An arginine on a helix, flanked by valines and close to a methionine, was the most distinctive residue of the site. It belonged to a sulfite reductase from unclassified Desulfobacterales, possibly a single domain of that protein, and the binder was an antibody Fv. All structures and binding outcomes here were predicted rather than measured.

Target sequence: MPTVEYEGKTFTVDEDGFIDNFENWSPEWVRYVKTVEGIEELNDEHHKCVDFLQEYYKKNGIAPMVRVFSKVTGYKLKHIYELFPSGPGKGACKMAGLPKPTGCV

Starting Fv: VH: EVQLQQSGAELVRPGALVKLSCKASGFNLKNIILHWVKQRPEQGLEWIGWIYSPEYLPIYDPRFRGKASITADTSSNTAYLQLSSLTSEDAAVYYCATDIGSGTNALEYWGQGTTLTVSA VL: DIQMTQSPSSLFASLGGKVTITCKASQDVGVFVAWFQHKPGKGPRLLIHYASTKRPGIPSRFSGSGSGRDYSFSISNLEPEDIATYYCLQFSDGDTFGGGTKLEIK

Here is the predicted structure of the unmutated complex.
């Protein structure tokens, strides 16, 4: 299992760089993903997205489909890609500490 | 294998109500967006709406509000399109479609279509 | 709210030729455009998504391009099996199909 060390914290990740356990998420993880995504500064919109994704995941046990993410936050897909260069799944869900998005078997 | 199997052709009278079905196999409809699309012979494809069960209300194109009602039953893995107050304008082929959450965000998988005929 | 204006509404072309179909969005839809092939009696087939990305198994003679509001779809080396109606779809905000282009080959 690959590992990442950042700001004194160690995270176990899958082959796509997603954290292996949501409960290991921390602010250090957010800053690590920010650097990997090339985001200069996180703003209120980034935090709104991460908060929504975590709340959704805590309630439902899975990541939302990307169109649901877009509809509930009110952000168009294009804008979510502007906020997270790797998109809502590989970018935003990764930053939120969610498992890699899957919609079906 | 991912499949969407739609119910058979319908012949109905004006003013009636019809309920079309779309059964999913190879994946679970729970937490998957399923779309409905209308195709009239000379009008092309028209997006009707989608459903994302179980906690969210269906989303409709404004032109179909009051006409269409989209529901889903996760226990039978089946989505439904109900059309009310039928007129000749509702005669069409109706498709269900989904992207199964694969990240394409387009309508990747389609049912075979259900032909609806409205006759007096 | 977003409109997709597809042109032309119909085409006649020769085997081995090339055709180009365009769609113009009423506002910037980025890469969130898909192209479909629809033959009678079958469900539509997704050919291209994200404006230019071909689905697995789609022949190289199909292509898509564009950004912003202006999108193109082309078929080169036309074959009889390409007789179909083609549609663009924007999926940036809701879903909106273009009016379609009926392709006939002589």
């Amino acid at each position: 299992m690959p590992t990442v060390e950042y700001e004194g914290k160690t995270f176990t990740v899958d082959e796509d760089g997603f954290i292996d356990n949501f409960e290991n998420w921390s602010p250090e993880w957010v800053r690590y993903v920010k650097t990997v995504e090339g985001i200069e500064e996180l703003n209120d919109e980034h935090h709104k997205c991460v908060d929504f994704l975590q709340e959704y995941y805590k309630k439902n046990g899975i990541a939302p489909m990307v169109r649901v993410f877009s509809k509930v936050t009110g952000y168009k897909l294009k804008h979510i890609y502007e906020l997270f260069p790797s998109g809502p799944g590989k970018g935003a869900c990764k930053m939120a500490g969610l498992p890699k998005p899957t919609g079906c078997v | 294998e991912v499949q969407l199997q739609q119910s058979g052709a319908e012949l109905v009278r004006p003013g009636a109500l019809v309920k079309l079905s779309c059964k999913a196999s190879g994946f679970n409809l729970k937490n998957i967006i399923l779309h409905w699309v209308k195709q009239r012979p000379e009008q092309g494809l028209e997006w009707i709406g989608w459903i994302y069960s179980p906690e969210y209300l269906p989303i409709y194109d404004p032109r179909f509000r009051g006409k269409a009602s989209i529901t889903a039953d996760t226990s039978s893995n089946t989505a439904y399109l109900q059309l009310s107050s039928l007129t000749s304008e509702d005669a069409a082929v109706y498709y269900c479609a989904t992207d199964i959450g694969s990240g394409t965000n387009a309508l990747e998988y389609w049912g075979q279509g259900t032909t609806l005929t409205v006759s007096a | 709210d977003i409109q997709m204006t597809q042109s032309p509404s119909s085409l006649f072309a020769s085997l081995g030729g090339k055709v180009t179909i365009t769609c113009k969005a009423s506002q910037d839809v980025g890469v969130f455009v898909a192209w479909f092939q629809h033959k009678p009696g079958k469900g539509p087939r997704l050919l291209i998504h994200y404006a230019s990305t071909k689905r697995p198994g789609i022949p190289s003679r199909f292509s898509g391009s564009g950004s912003g509001r202006d999108y193109s779809f082309s078929i080169s080396n036309l074959e009889p099996e390409d007789i179909a109606t083609y549609y663009c779809l924007q999926f940036s905000d809701g879903d909106t199909f273009g009016g379609g282009t009926k392709l006939e080959i002589k």

Numbering runs sequentially along each chain. H: and L: mark the heavy and light chains, and unprefixed residues belong to the target. Each mutant was built on, and compared with, the best design so far, called the template.

In the starting model, that arginine, Arg67, formed a salt bridge with L:Asp95 and a hydrogen bond with the backbone of H:Asn105. H:Ile33 lay against Met65, Arg67 and Val68, while L:Phe32 covered Leu77, Lys78 and Tyr81.

## Mutant 1

Following H:G26D, H:N31D, H:I33F and L:D28G, predicted binding was severely impaired. No reliable pose emerged. A bulky ring at H:33 may have crowded Met65 and Arg67, and glycine could not preserve the salt bridge from L:Asp28 to Lys78, but neither effect was isolated.

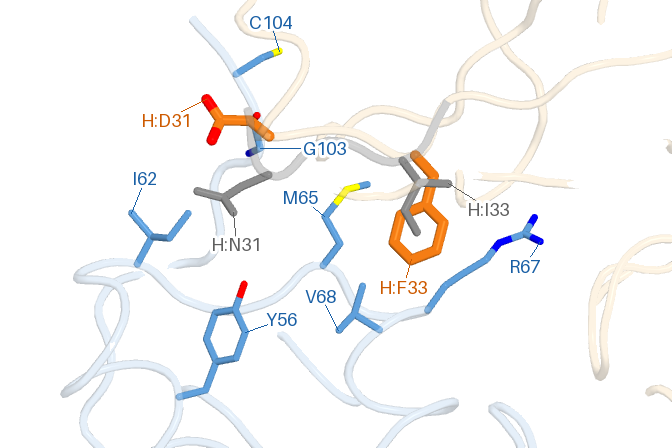
H:I33F and H:N31D on the earlier pose near Ile62, Met65, Arg67 and Val68, with old side chains gray, new ones orange and target residues blue. Each close-up shows one of several predicted models, with close polar atoms joined by dashes; the text counts only contacts that most of the models share.

## Mutant 2

With H:I100L and L:S92R, the binder was predicted to hold the target far more loosely. Again the pose was uncertain. H:Ile100 in CDR-H3 had made no stable contact, but L:Ser92 in CDR-L3 had grazed Lys76, Leu77 and Lys78, where the lysines might have repelled an arginine.

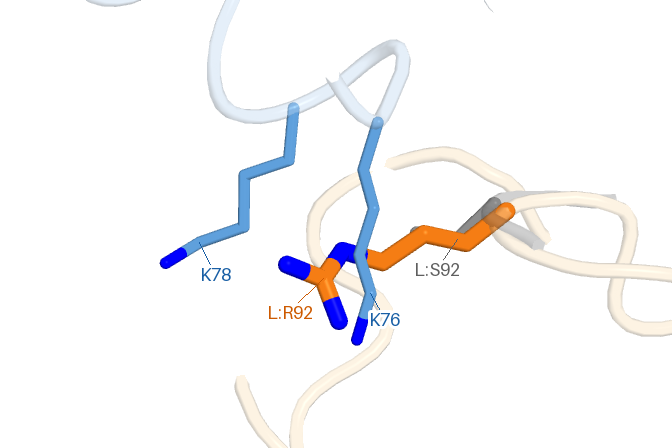
L:S92R laid onto the earlier pose beside Lys76 and Lys78.

## Mutant 3

H:N31R, H:P54L, H:G101E and L:G30F together made the binder more potent in the prediction. In CDR-L1, glycine had merely brushed Lys78, whereas L:Phe30 packed against Leu77, Lys78 and Tyr81, plausibly burying more nonpolar surface. The new heavy-chain residues made little or no contact.

Elsewhere, Arg67 gained packing from H:His35 and a salt bridge from H:Asp99, although the light chain lost polar links to Lys76 and Lys78. This mutant became the template.

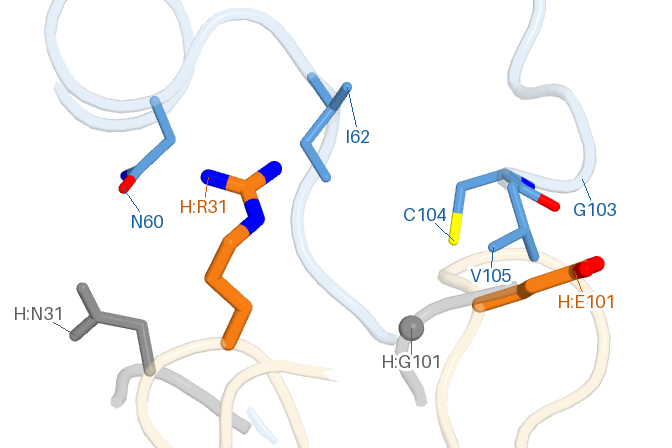
H:G101E and H:N31R near Asn60, Ile62 and Gly103, with the old binder laid onto the new pose.

## Mutant 4

For H:R31L, H:I33L, H:Y56P and L:F32N, the computed outcome was strongly negative. The leucines added packing on Asn60 and Val68. However, H:Tyr56 no longer covered Val72, H:Glu55 lost its salt bridge to Lys59, and L:Asn32 only grazed Leu77. A small polar side chain probably replaced poorly the ring that had spanned Val66 and Leu77.

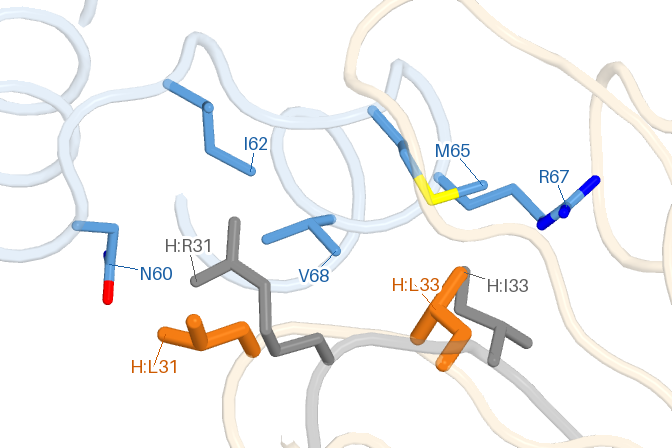
H:I33L and H:R31L beside Asn60, Ile62, Met65, Arg67 and Val68.

## Mutant 5

The binder bearing H:I33N and H:D99R was predicted to engage much less tightly than the template. It found no dependable pose. Both original residues had contacted Met65 and Arg67. The changes made a hydrophobic contact polar and turned a salt-bridge partner into a like charge, and either could have been damaging.

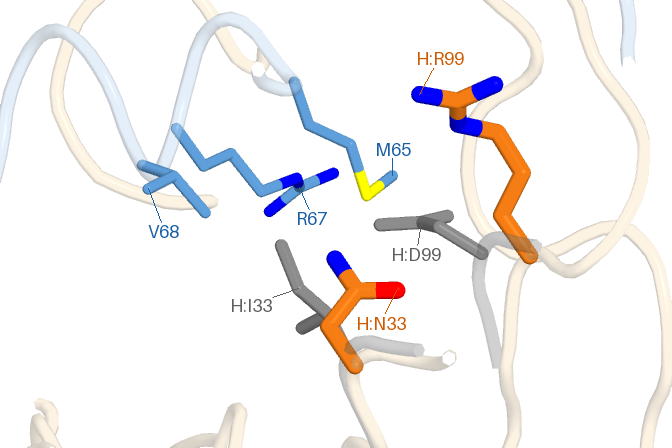
H:D99R and H:I33N laid onto the earlier pose near Met65, Arg67 and Val68.

## Mutant 6

Following H:R31I and L:F32S, modelled binding fell sharply. H:Ile31 packed on Asn60 and Ile62, which the arginine had only brushed, but L:Ser32 left Val66 and scarcely reached Leu77. As in mutant 4, extra packing in CDR-H1 apparently could not offset the missing ring.

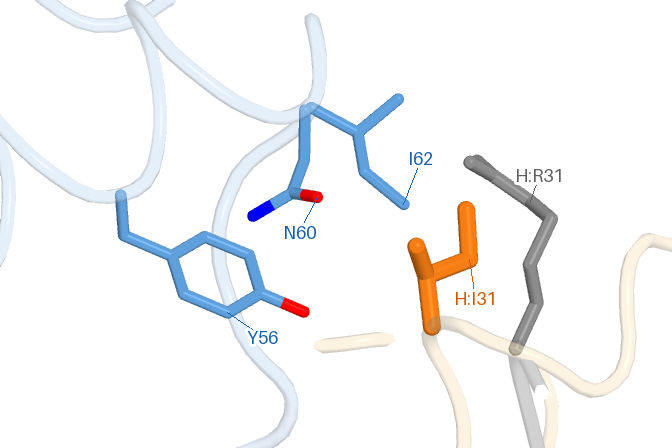
H:R31I beside Tyr56, Asn60 and Ile62.

## Mutant 7

Once H:N105F and H:A106K were introduced, the binder was expected to bind more loosely. H:Phe105 packed on Val66, Arg67 and Leu77 in place of the backbone hydrogen bond, while H:106 still only grazed Arg67. The pose shifted, and the salt bridges to Arg67 from H:Asp99 and to Lys59 from H:Glu55 broke. These losses may have outweighed new hydrogen bonds from H:Ser102.

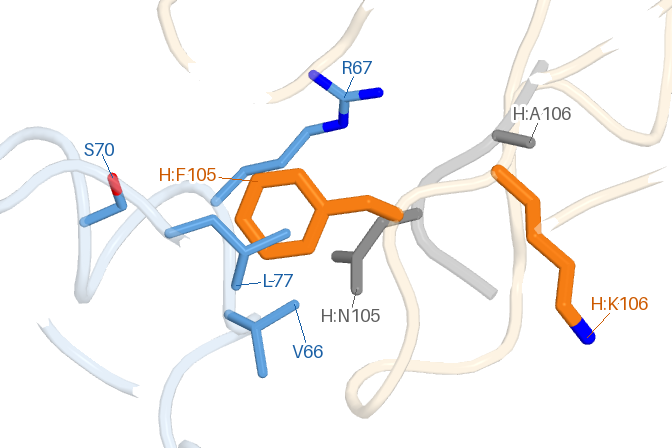
H:N105F and H:A106K near Val66, Arg67 and Leu77, with the old binder laid onto the new pose.

## Mutant 8

H:W50D and L:D93Y rendered the binder far less potent in the prediction. H:Asp50 gained a salt bridge to Lys71 but gave up the tryptophan's packing on Arg67 and Lys71. L:Tyr93 still touched Lys76 but could not pair with its charge. Hydrogen bonds to Tyr56 and Arg67 also vanished, so the new ion pair seemed a poor exchange.

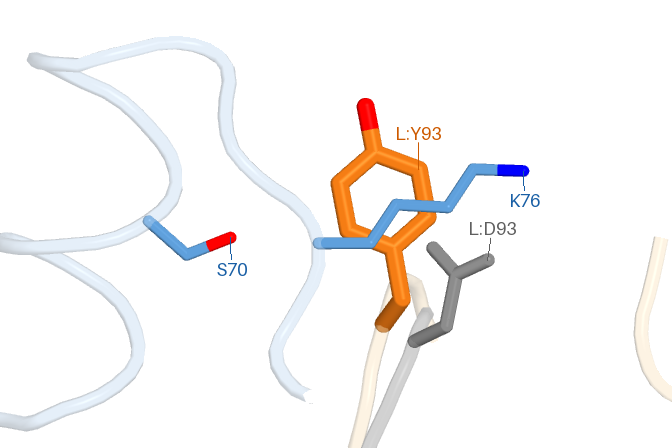
L:D93Y beside Ser70 and Lys76.

## Mutant 9

The computed effect of H:R31F, H:E55D, H:N105H and H:A106P was negative for binding. In a shifted pose, the shorter H:Asp55 bonded to Tyr56 instead of Lys59. H:Phe31 packed on Ile62 and H:Pro106 made little contact. H:105 lost its backbone bond to Arg67, and H:Ile33 and H:His35 stopped packing there, possibly costing more than the new hydrogen bonds repaid.

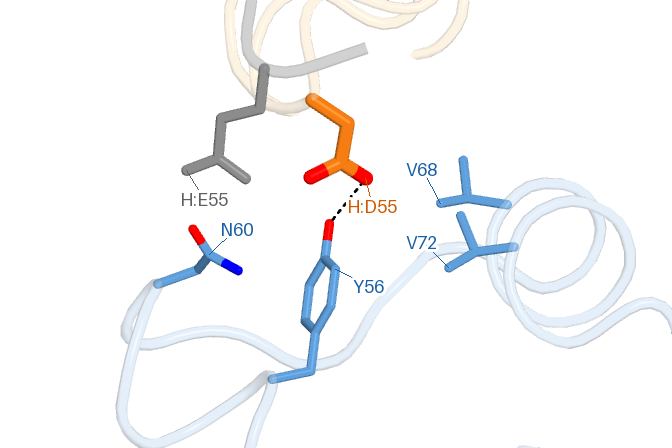
H:E55D near Tyr56, Asn60 and Val72, with the old binder laid onto the new pose.

## Mutant 10

The binder bearing H:Y56N, H:L57V, H:I100V and H:E101D engaged about as tightly as the template in the prediction. The two CDR-H2 positions lost touch with Val72 and Lys71, while in CDR-H3 H:Val100 stayed peripheral and H:Asp101 packed on Thr102 and Gly103. Gains and losses may have cancelled, and the template was kept.

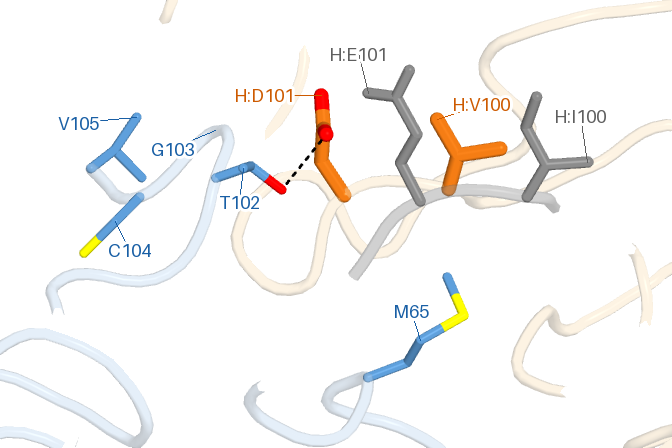
H:E101D and H:I100V near Met65, Thr102 and Gly103.

## Mutant 11

Following H:S102K, H:N105W, L:F30L and L:F32L, the modelled complex bound far more weakly. H:Trp105 lost the bond to Arg67 and found no replacement, and H:102 still only brushed Thr102. L:Leu30 kept the phenylalanine's partners, but L:Leu32 lost Val66, suggesting that hydrophobicity alone was insufficient there.

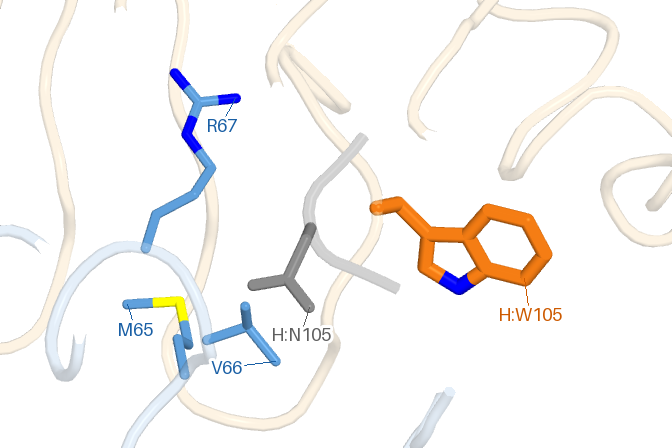
H:N105W beside Met65, Val66 and Arg67.

## Mutant 12

With H:I33V, H:N105D, H:L107F and L:F91Y, looser binding was predicted. H:Asp105 kept the backbone bond to Arg67 and added a salt bridge and another hydrogen bond. H:Val33 retained its partners, H:Phe107 stayed marginal, and L:Tyr91 largely withdrew from Arg67. The contacts did not readily explain the decline.

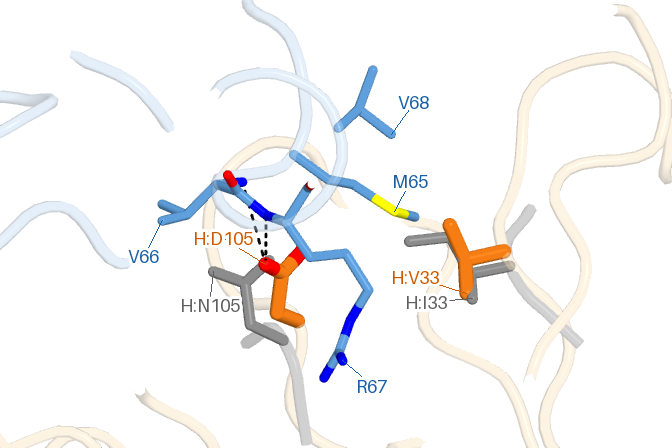
H:N105D and H:I33V near Met65, Val66, Arg67 and Val68.

## Mutant 13

H:N105E and L:F32Y made the binder more potent in the prediction. H:Glu105 preserved the backbone bond to Arg67, packed on Met65 and Val66, and hydrogen-bonded to the Val66 backbone. Its length may have suited that reach. L:Tyr32 kept a ring on Val66 and Leu77, and H:Glu101 gained a hydrogen bond to Tyr56. The pair, untested separately, entered the template.

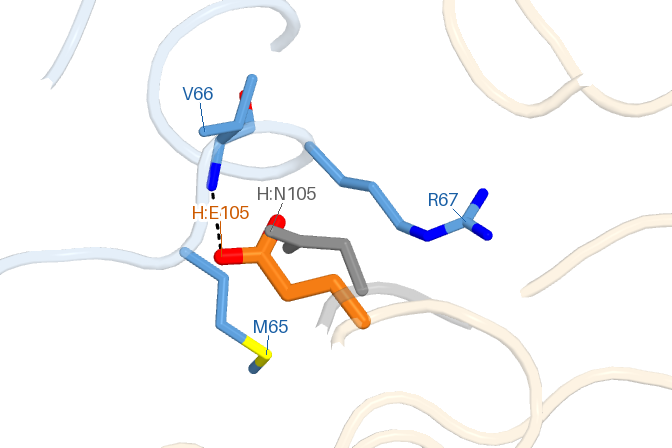
H:N105E beside Met65, Val66 and Arg67.

## Mutant 14

For H:S102G and L:S92G, the computed outcome was positive for binding. Like the serines, the glycines only grazed Thr102 and Leu77, respectively, though H:Asp99 gained packing on Met65. The contacts explained little, but glycine may have let both CDR3 loops settle more easily. Both changes were carried forward.

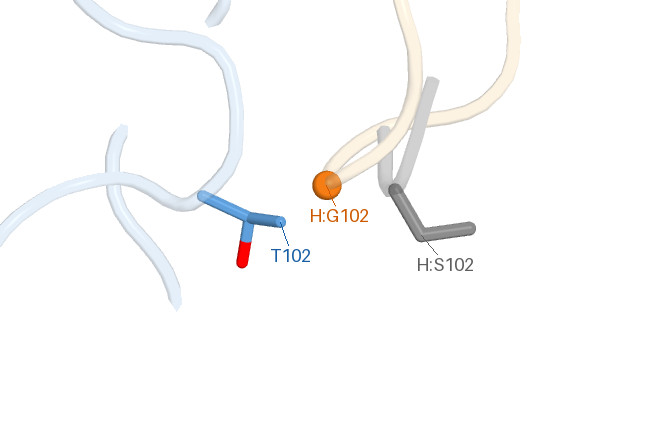
H:S102G beside Thr102.

## Mutant 15

The binder bearing H:L57G and L:G92V was expected to engage less tightly than the template. L:Val92 added packing on Leu77, but H:57 lost its backbone hydrogen bond to Lys71. Glycine may have loosened CDR-H2, or the branched valine may have strained CDR-L3.

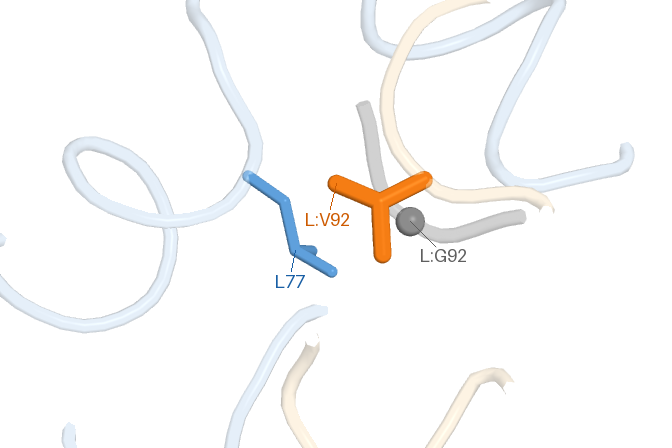
L:G92V beside Leu77.

## Mutant 16

Following L:Y50T and L:D95Q, predicted binding was greatly impaired. In CDR-L2, tyrosine had packed on Gly103 and Val105 and bonded to the Gly103 backbone, whereas threonine reached only Val105. Neutral L:Gln95 still touched Arg67 but formed no salt bridge. Either loss could have accounted for the drop.

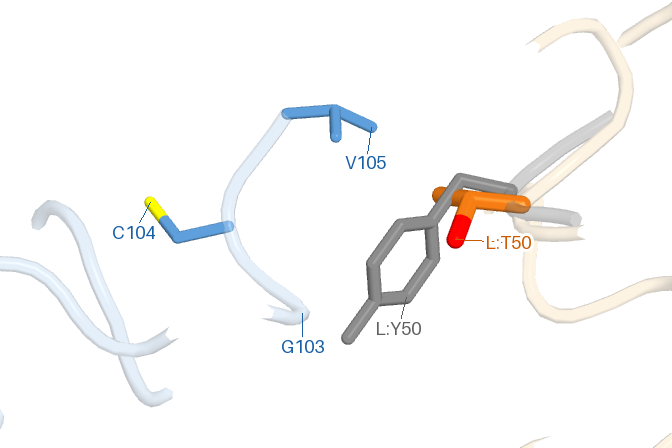
L:Y50T beside Gly103, Cys104 and Val105.

## Mutant 17

Once H:Y56R and H:E101D were introduced, the binder was predicted to bind much as before. H:Arg56 left Lys71 and Val72, while H:Asp101 kept Ile62 but lost Met65 and the hydrogen bond to Tyr56. As in mutant 10, both positions appeared tolerant. The template stood.

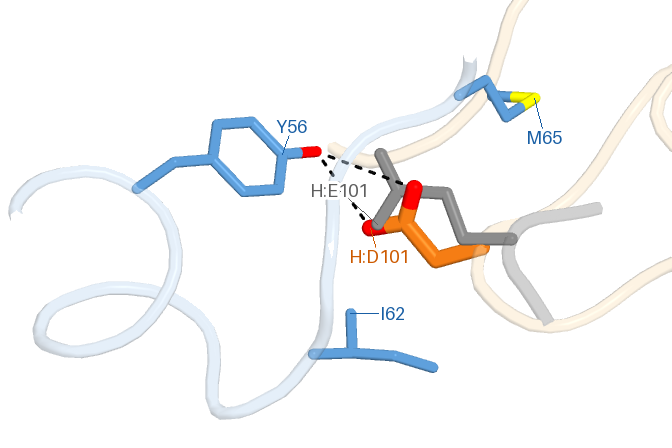
H:E101D near Tyr56, Ile62 and Met65.

## Mutant 18

H:Y56N, H:G102L, H:G103Y and L:Y32I left the binder much less potent in the prediction. H:Leu102 packed on Ile62 and Met65, and H:Tyr103 on Thr102, but H:Asp99 lost its salt bridge to Arg67 and L:Ile32 missed Val66. H:Asn56 made no contact but had been tolerated earlier, so a crowded CDR-H3 or the lost ring was the likelier cause.

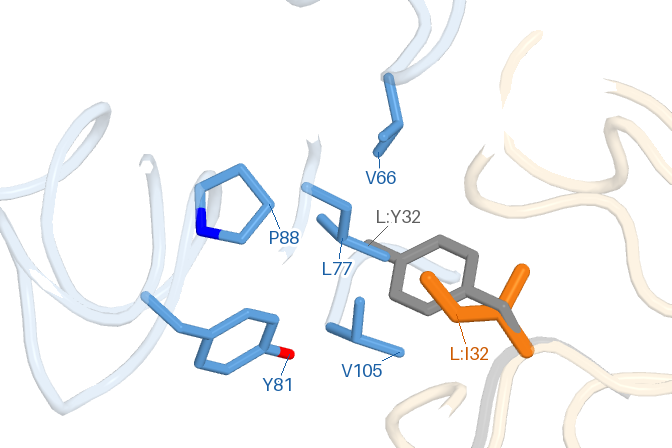
L:Y32I near Val66, Leu77, Tyr81 and Val105.

## What the predictions favored

Mutant 14 was the best design, with a confidently modelled interface and far better predicted binding than the start. It carried H:N31R, H:P54L, H:G101E, H:S102G, H:N105E, L:G30F, L:F32Y and L:S92G.

Final Fv: VH: EVQLQQSGAELVRPGALVKLSCKASGFNLKRIILHWVKQRPEQGLEWIGWIYSLEYLPIYDPRFRGKASITADTSSNTAYLQLSSLTSEDAAVYYCATDIEGGTEALEYWGQGTTLTVSA VL: DIQMTQSPSSLFASLGGKVTITCKASQDVFVYVAWFQHKPGKGPRLLIHYASTKRPGIPSRFSGSGSGRDYSFSISNLEPEDIATYYCLQFGDGDTFGGGTKLEIK

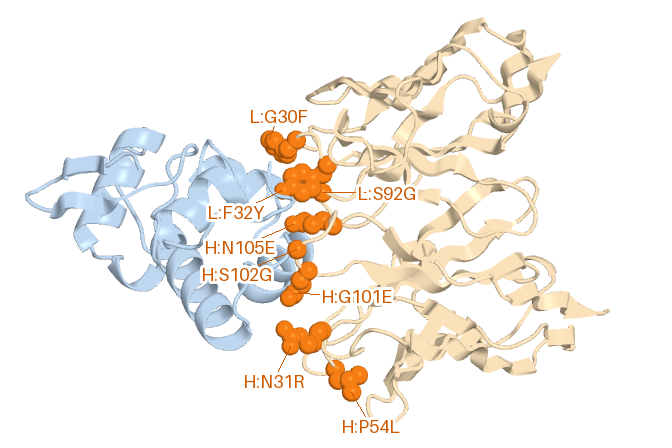
The final complex, with the target pale blue, the binder pale orange and side chains that differ from the start as orange spheres.

Because changes came in groups, the preferences at single positions remained inferences. The predictions favored surrounding Arg67 with acids at H:99 and L:95, packing from H:Ile33, H:His35 and H:Trp50, and a glutamate at H:105 that also reached the Val66 backbone. Aromatic rings at L:30 and L:32 suited the patch of Val66, Leu77 and Tyr81, and tyrosine at L:50 suited the target's C-terminal loop. Acids at H:55 and L:93 paired with Lys59 and Lys76, while H:56 and H:101 allowed some variation.

The predictions disfavored mutants that removed the ring at L:32, replaced H:Ile33, put an aromatic residue at H:105, or enlarged H:102 or L:92, where glycine fared best. Above all, they argued against adding contacts at the expense of the packing and charge pairs around Arg67.